# Reshaping a minibinder against a Flavobacterium DUF4296 protein

The target, a DUF4296 domain-containing protein from Flavobacterium (possibly just one domain of it): MKKLVIVLLLGTWLYGCQSSSVPEPENLIDEEDMVEIYYDMQVYQAIDNSMPGKLAEENIVLPESVFKKHQVTKKQFEDSDYYYAQNIKKYKKIFEEVKAKLEEQKESLKEVPQKPLPKPKS

The starting binder, 65 residues in three helices: MKSIIEKLLEELLKEDSHLDQIDIFDEAFDKYEKKAEEAEDEEERKEIIKEFIEAIRSILFNRDQ

The two are predicted to dock like this:
């Protein structure tokens, strides 16, 4: 047995296996889909806060109706959310996309030209 | 053609209503980014991320803290 073989084995042990602190979920929800899910959650909650009972009239239940719309389970969402949240900067970018979608919706409602204000009478 | 959700959202936005939860998200991100930058070691950073996830889930599921 050549001593060169022993040195090579020791070298491979030093490289070791890299393990992630949080493993990727088996059914990871794509970032773009997560944006859509978070967007719907924000919209539904805003409606529920401002118009109590309106969602119930339509048989919409939070958060289950959002998960059903996107064909995901609660566990799948929570596992994906946990995975993305490990990097606060990346997670923040997902929510910046959500905010951008809301601003886009708000801007589409303001496409009507602003009317000149009436003159002050004084 | 518009869903009931789109109609209700348009009604909210026409009233210049603010979506309060978006401001709450911004506050949480600012707080926890700063806490993570100030962490002294990896163990403290892991605890900060755990707190962050709990805070975000509280907002997402409309749970009082």
């Amino acid at each position: 047995m050549k001593k060169l073989v022993i040195v090579l084995l020791l070298g491979t042990w030093l490289y070791g296996c890299q393990s992630s602190s949080v493993p990727e979920p088996e059914n990871l929800i794509d970032e773009e889909d997560m944006v859509e899910i978070y967007y719907d959650m924000q919209v539904y909650q805003a409606i529920d806060n401002s118009m109590p009972g309106k969602l119930a009239e339509e048989n919409i239940v939070l958060p289950e109706s959002v998960f059903k719309k996107h064909q995901v389970t609660k566990k799948q969402f929570e596992d994906s959310d946990y995975y993305y949240a490990q990097n606060i900067k990346k997670y923040k970018k997902i929510f910046e996309e959500v905010k951008a979608k809301l601003e886009e919706q708000k801007e589409s409602l303001k496409e009507v030209p602003q009317k000149p204000l009436p003159k002050p009478k004084s | 053609m518009k869903s009931i959700i789109e109609k209700l959202l348009e009604e909210l936005l026409k009233e210049d209503s603010h979506l309060d939860q978006i401001d709450i998200f911004d506050e949480a991100f600012d707080k926890y980014e700063k806490k993570a930058e100030e962490a002294e070691d990896e163990e403290e950073r892991k605890e900060i991320i755990k707190e962050f996830i709990e805070a975000i889930r509280s907002i997402l599921f409309n749970r009082d803290q």

The site is mostly helical. Binder helix 1 lies along target Ile47, Met51 and Leu109, while helix 2 covers target Phe95 and forms salt bridges with target Lys92 and Lys99. Helix 3 runs from target Gln86 and Tyr82 toward target Tyr38 and Met41.

Every structure and every effect on binding described here comes from computation, not experiment. Each variant is built on and compared with the working design, the best so far.

## Helix 1 and the middle of helix 2

The first variant changes Leu8 to Met and Phe25 to Tyr. Leu8 rests on target Ile47, Met51 and Lys54, and Phe25 on target Gln42 and Phe95. Predicted affinity is essentially unchanged, so the starting design stays. Both replacements keep the same partners, as might be expected of similar side chains.

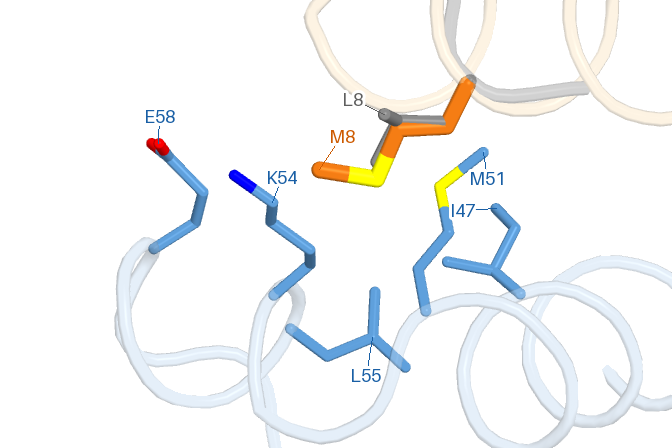
Binder Leu8 (gray) to Met (orange), with target residues including Ile47, Met51 and Lys54 in blue. Each close-up shows one of several predicted models, with close polar atoms joined by dashes; some don't hold up in repeat predictions, and the text doesn't count them.

Next come Ile4 to Val, beside target Glu58, and Glu10 to Thr, beside target Leu109. The modelled interface holds level, and neither mutation is kept. The shorter side chains reach the same neighbors, suggesting that extra length adds little here.

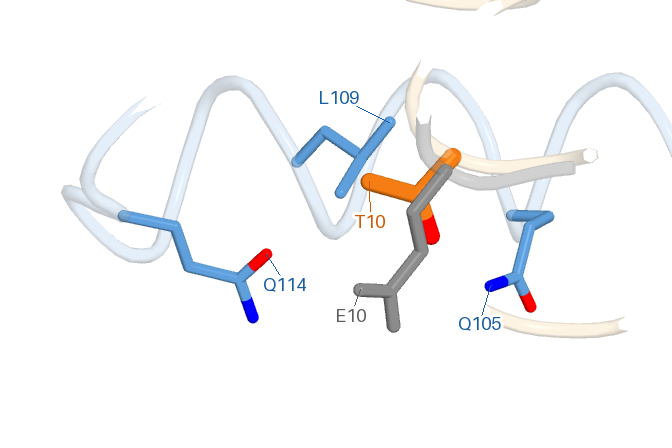
Binder Glu10 to Thr, with target Gln105, Leu109 and Gln114.

Another variant alters the same contacts through Ile4 to Gln and Glu10 to Ser. It is predicted to bind about as tightly and is set aside. Both contacts persist, although binder Leu19 leaves target Leu102. These positions seem to tolerate neutral polar residues.

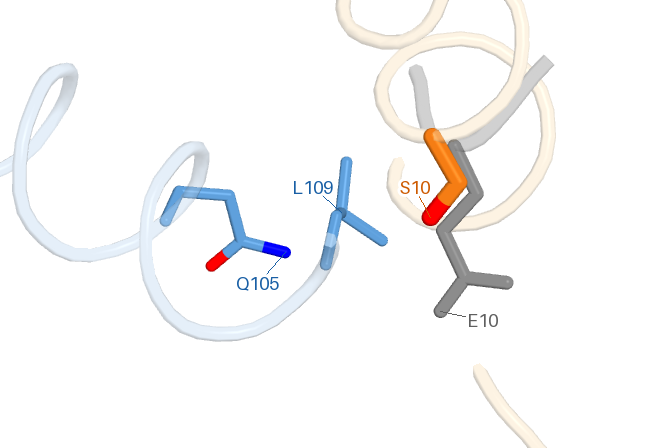
Binder Glu10 to Ser, with target Gln105 and Leu109.

Leu12 to Val is paired with Phe25 to Val. Leu12 touches target Ala46, Ile47 and Met51, while Phe25 meets target Gln42 and Phe95. Predicted affinity rises, and this becomes the working design. Val12 trades target Met51 for Ser50, and Val25 keeps only Phe95. Elsewhere, binder Ile49, Leu60 and Phe61 gain target Ala85, Gln42 and Leu62, respectively. Less bulk may let the binder settle closer, though neither mutation can be credited alone.

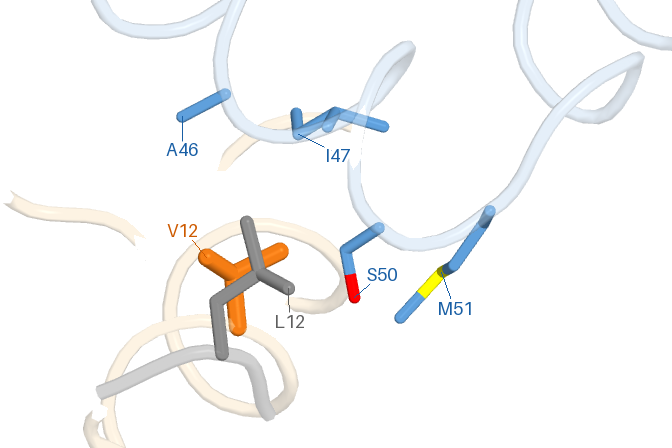
Binder Leu12 to Val, with target Ala46, Ile47, Ser50 and Met51.

## Polar positions around the rim

Asp30 to Trp and Glu33 to Trp replace acids on helix 2. Asp30 only grazes target Lys92, whereas Glu33 forms a salt bridge with it and leans on target Ile88. The modelled interface deteriorates, and the pair is dropped. Trp30 finds no lasting partner, and Trp33 lies against target Ile88 and Lys89. That packing probably cannot repay the lost charge pairing.

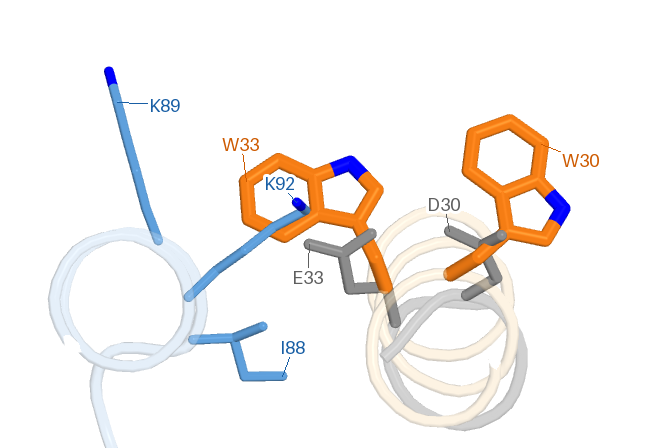
Binder Asp30 to Trp and Glu33 to Trp, with target Ile88, Lys89 and Lys92.

On helix 3, Lys46 to Gln accompanies Ile59 to Ser. Lys46 has no stable target contact, and Ile59 merely brushes target Gln45. This variant is predicted to bind more tightly, so both mutations carry forward. Gln46 hydrogen-bonds to target Tyr82 and Gln86, and Ser59 to target Gln42. Binder Ser17 also gains a backbone hydrogen bond to target Lys106. The likely benefit is that nearly idle positions now complement polar neighbors.

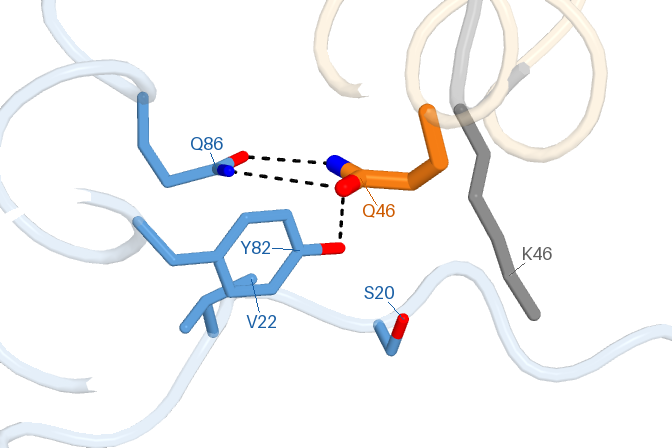
Binder Lys46 to Gln, with target Ser20, Val22, Tyr82 and Gln86.

Glu10 to Ser returns, now with Lys50 to Arg. The old residues contact target Leu109 and Tyr82, respectively. Predicted affinity hardly moves, and the working design stands. Ser10 still reaches Leu109, but Arg50 only skims Tyr82, which suggests that this contact contributes little.

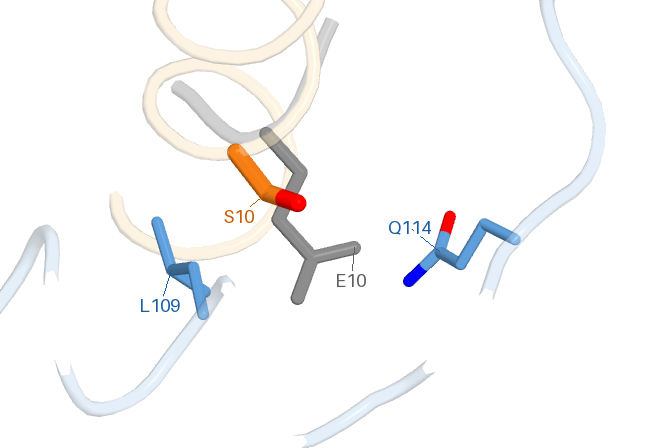
Binder Glu10 to Ser, with target Leu109 and Gln114.

## Helix 3 and the target's aromatic residues

One variant combines Leu8 to Val, Gln46 to Arg, Phe52 to Ile and Ile56 to Phe. Leu8 sits on target Ile47, Met51 and Lys54, and Gln46 bonds to target Tyr82 and Gln86. Phe52 meets target Ile88 and Tyr91, and Ile56 target Phe95. Predicted affinity falls steeply, and all four are discarded. The binder can no longer be placed reliably, so there are no contacts to explain the drop.

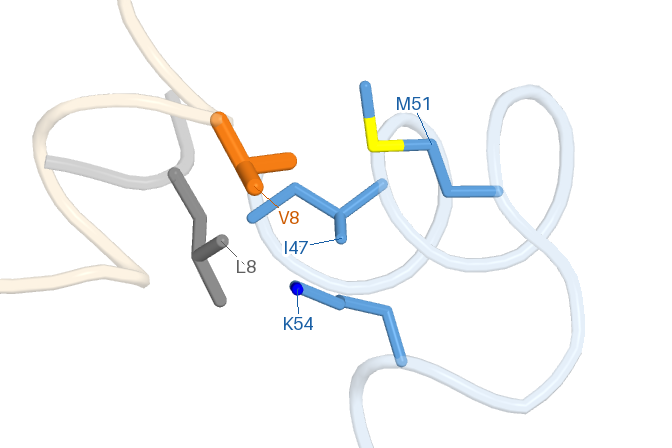
Binder Leu8 to Val, with target Ile47, Met51 and Lys54.

Gln46 to His and Ile56 to Val revisit those hydrogen bonds and the contact with target Phe95. The variant is predicted to bind more weakly and is not adopted. Val56 touches target Tyr91 as well as Phe95, but His46 scarcely reaches target Tyr82 and Gln86. Its rigid ring may be unable to match the bonding geometry of glutamine's amide.

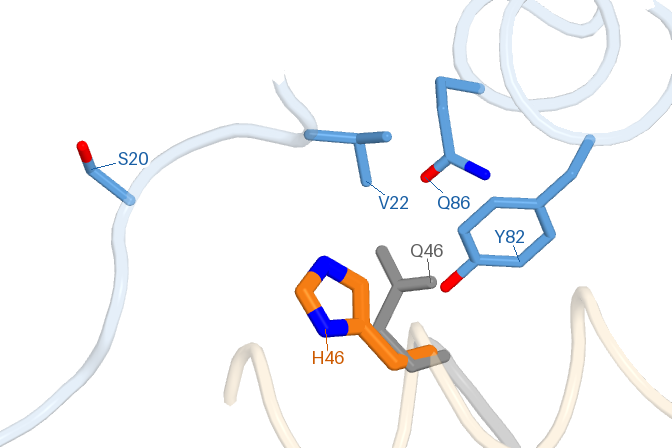
Binder Gln46 to His, with target Ser20, Val22, Tyr82 and Gln86.

Ile53 to Val comes with Leu60 to Arg. Ile53 covers target Tyr82 and Ala85, and Leu60 nestles among target Tyr38, Met41 and Gln42. The modelled interface deteriorates, so the old residues stay. Val53 retains only Tyr82 and Arg60 only Tyr38, while binder Ser59 and Asn62 lose their hydrogen bonds to the target. A charge probably suits this largely hydrophobic patch poorly, though the smaller valine may also cost something.

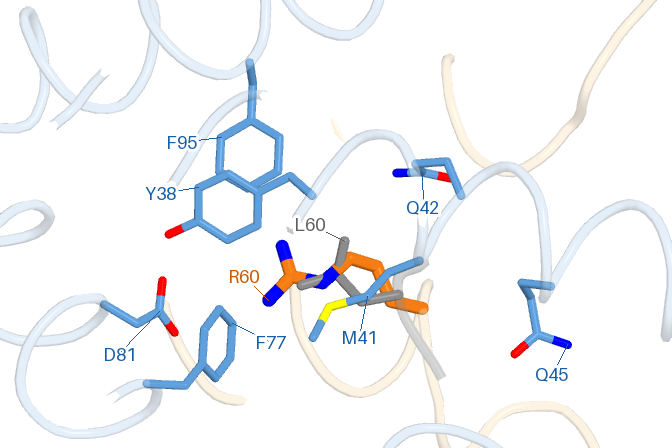
Binder Leu60 to Arg, with target residues including Tyr38, Met41 and Gln42.

## Helix 1 and the patch around target Leu109

Leu13 to Glu is tried with Glu42 to Ser. Leu13 lies across target Gln105, Lys106 and Leu109, while Glu42 has only glancing contact with target Ser19, Ser20 and Gln86. Predicted affinity falls, and neither is retained. Glu13 loses Gln105, Ser42 has no stable partner, and the hydrogen bonds from binder Ser17 and Ser59 disappear. Even beside a lysine, position 13 seems to prefer hydrophobic packing to a negative charge.

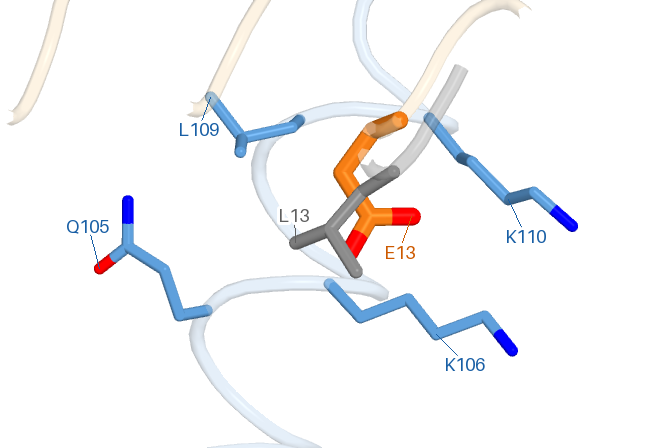
Binder Leu13 to Glu, with target Gln105, Lys106, Leu109 and Lys110.

The next variant brings Ile5 to Val, Leu9 to Thr, Lys14 to Leu and Asn62 to Gly. Ile5 touches target Tyr44, Ile47 and Ile60, and Leu9 target Val43 and Gln105. Lys14 lacks a lasting contact, and the Asn62 backbone bonds to target Gln45. The modelled interface improves, and all four enter the working design.

Val5 keeps only target Tyr44 and Thr9 only target Val43, while Gly62 preserves the backbone bond. Leu14 now reaches target Leu109, binder Asp16 forms a salt bridge with target Lys106 as binder Ser17 releases it, and binder His18 meets target Leu102. Together, these gains plausibly outweigh the lost packing.

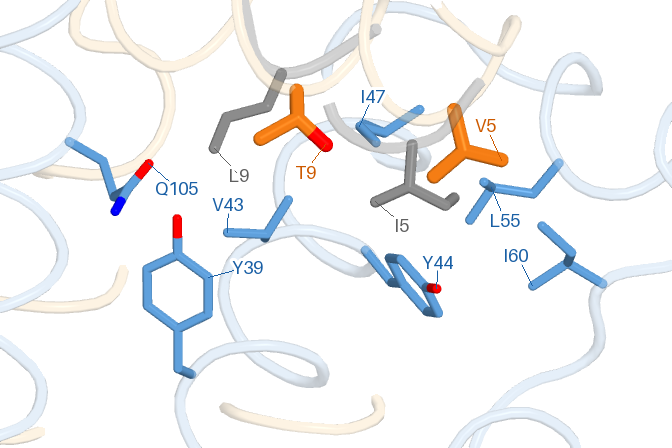
Binder Ile5 to Val and Leu9 to Thr, with target residues including Val43, Tyr44, Ile47 and Ile60.

Glu10 to Leu and Leu13 to Ala both alter neighbors of target Leu109, with Leu13 also touching target Gln105 and Lys106. This variant is predicted to bind far more weakly and is rejected. The binder shifts: Leu10 meets target Val43, Gln105 and Leu109, while Ala13 moves to target Ala46 and Ile47. Moving the large hydrophobic side chain from position 13 to 10 may pull helix 1 out of its seat.

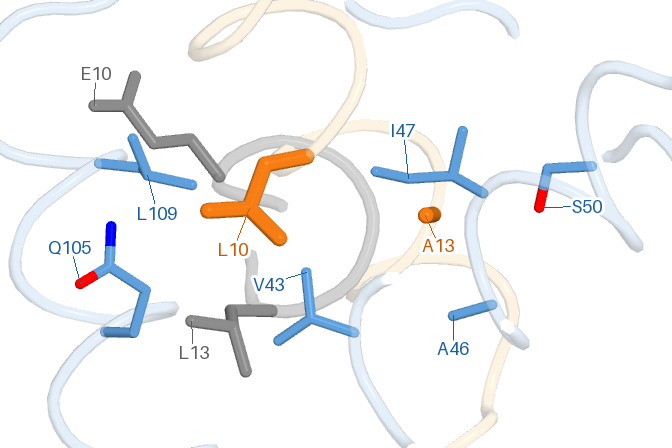
Binder Leu13 to Ala and Glu10 to Leu, with the old binder overlaid on the new pose near target Val43, Ala46, Ile47, Gln105 and Leu109.

## The tip of helix 1 and the face of helix 3

Ile4 to Pro joins Phe52 to Leu. Ile4 contacts target Glu58, and Phe52 target Ile88 and Tyr91. Predicted affinity rises, and both are kept. Their partners are unchanged, so direct contacts do not explain the gain. However, binder Val5, Leu8 and Ile49 pick up target Ile60, Lys54 and Ile88, respectively, hinting at a closer overall fit. Proline is often tolerated in a helix's first turn.

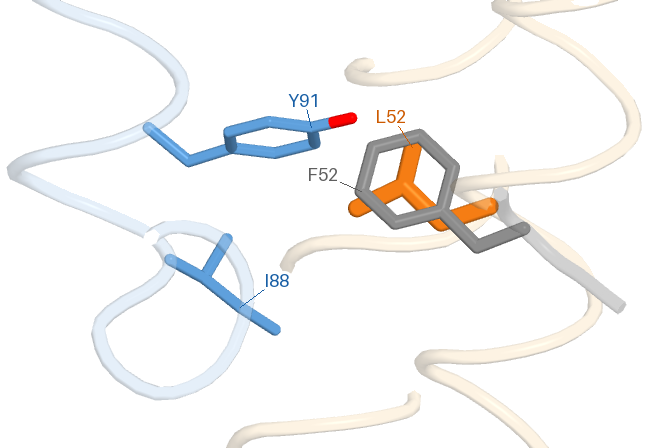
Binder Phe52 to Leu, with target Ile88 and Tyr91.

Ser17 to Arg is combined with Ile53 to Met. Ser17 lightly touches target Ala46 and Ser50, and Ile53 rests on target Tyr82 and Ala85. The modelled interface is about as good as before, so the working design remains. Arg17 settles on Ser50 and Met53 adds target Asp81 and Tyr91, while binder Lys50 leaves Tyr82. The cost of ordering flexible side chains may cancel the added packing.

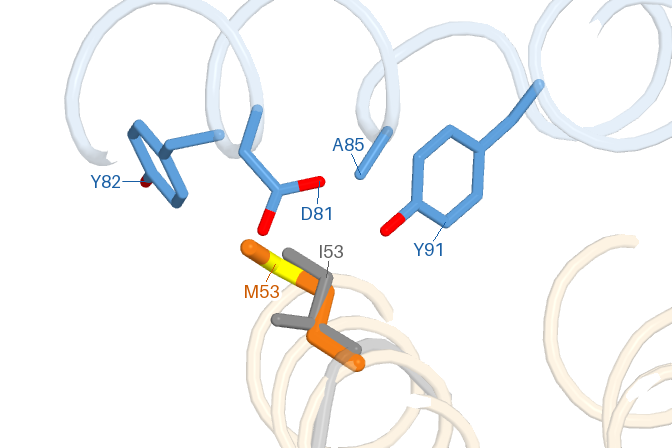
Binder Ile53 to Met, with target Asp81, Tyr82, Ala85 and Tyr91.

Another variant carries Pro4 to His, Glu33 to Gln, Ile49 to Thr and Leu60 to Thr. Pro4 touches target Glu58, and Glu33 pairs with target Lys92. Ile49 contacts target Ala85, Gln86 and Ile88, and Leu60 target Tyr38, Met41 and Gln42. Predicted affinity falls, and none is kept. His4 gains a hydrogen bond to Glu58, but Gln33 loses the salt bridge, Thr49 keeps only Ala85, and Thr60 hardly reaches the target. Those losses probably outweigh the new bond.

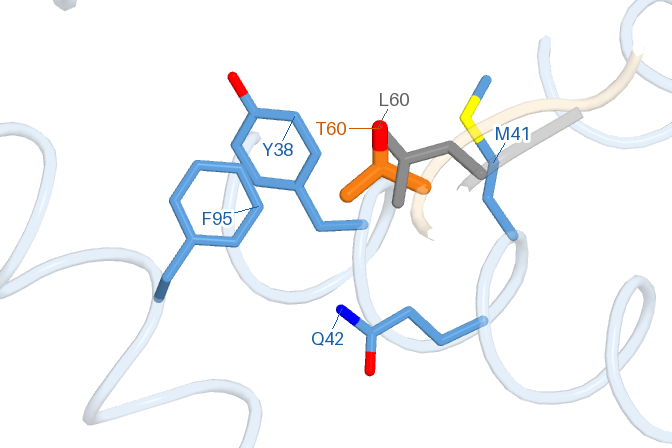
Binder Leu60 to Thr, with target Tyr38, Met41, Gln42 and Phe95.

## The whole interface

The best design is the variant that introduces Pro4 and Leu52. It also carries Val5, Thr9, Val12, Leu14, Val25, Gln46, Ser59 and Gly62. Its interface is confidently modelled, and it is predicted to bind far more tightly than the start.

Its sequence: MKSPVEKLTEEVLLEDSHLDQIDIVDEAFDKYEKKAEEAEDEEERQEIIKELIEAIRSSLFGRDQ

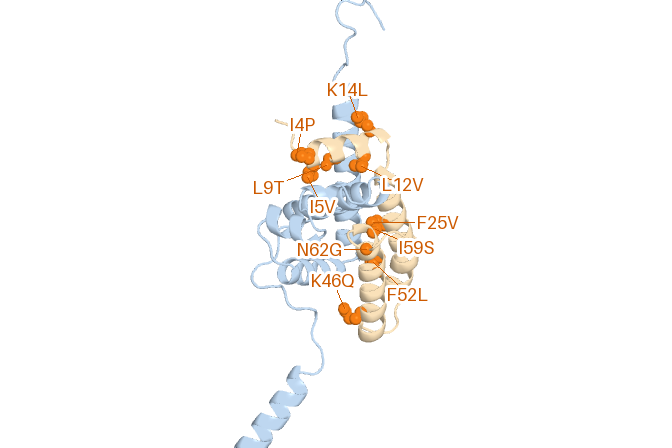
The final complex, with the target pale blue, the binder pale orange and side chains that differ from the start as orange spheres.

The predictions favor hydrophobic anchors along the binder: Leu13 and Leu14 against target Leu109, Ile49 and Leu52 against target Ile88, Ile56 against target Tyr91 and Phe95, and Leu60 against target Tyr38 and Met41. Binder Phe29 and Phe61 also pack broadly, though no variant tests them. Modest side chains appear to suit binder positions 5, 9, 12 and 25, with the caution that every mutation is tested alongside others.

Around these anchors, the predictions favor well-matched polar groups, notably binder Glu33 opposite target Lys92 and binder Gln46 between target Tyr82 and Gln86. They argue against shrinking or charging binder positions 13 and 60, removing the acid at 33, or giving up the amide at 46.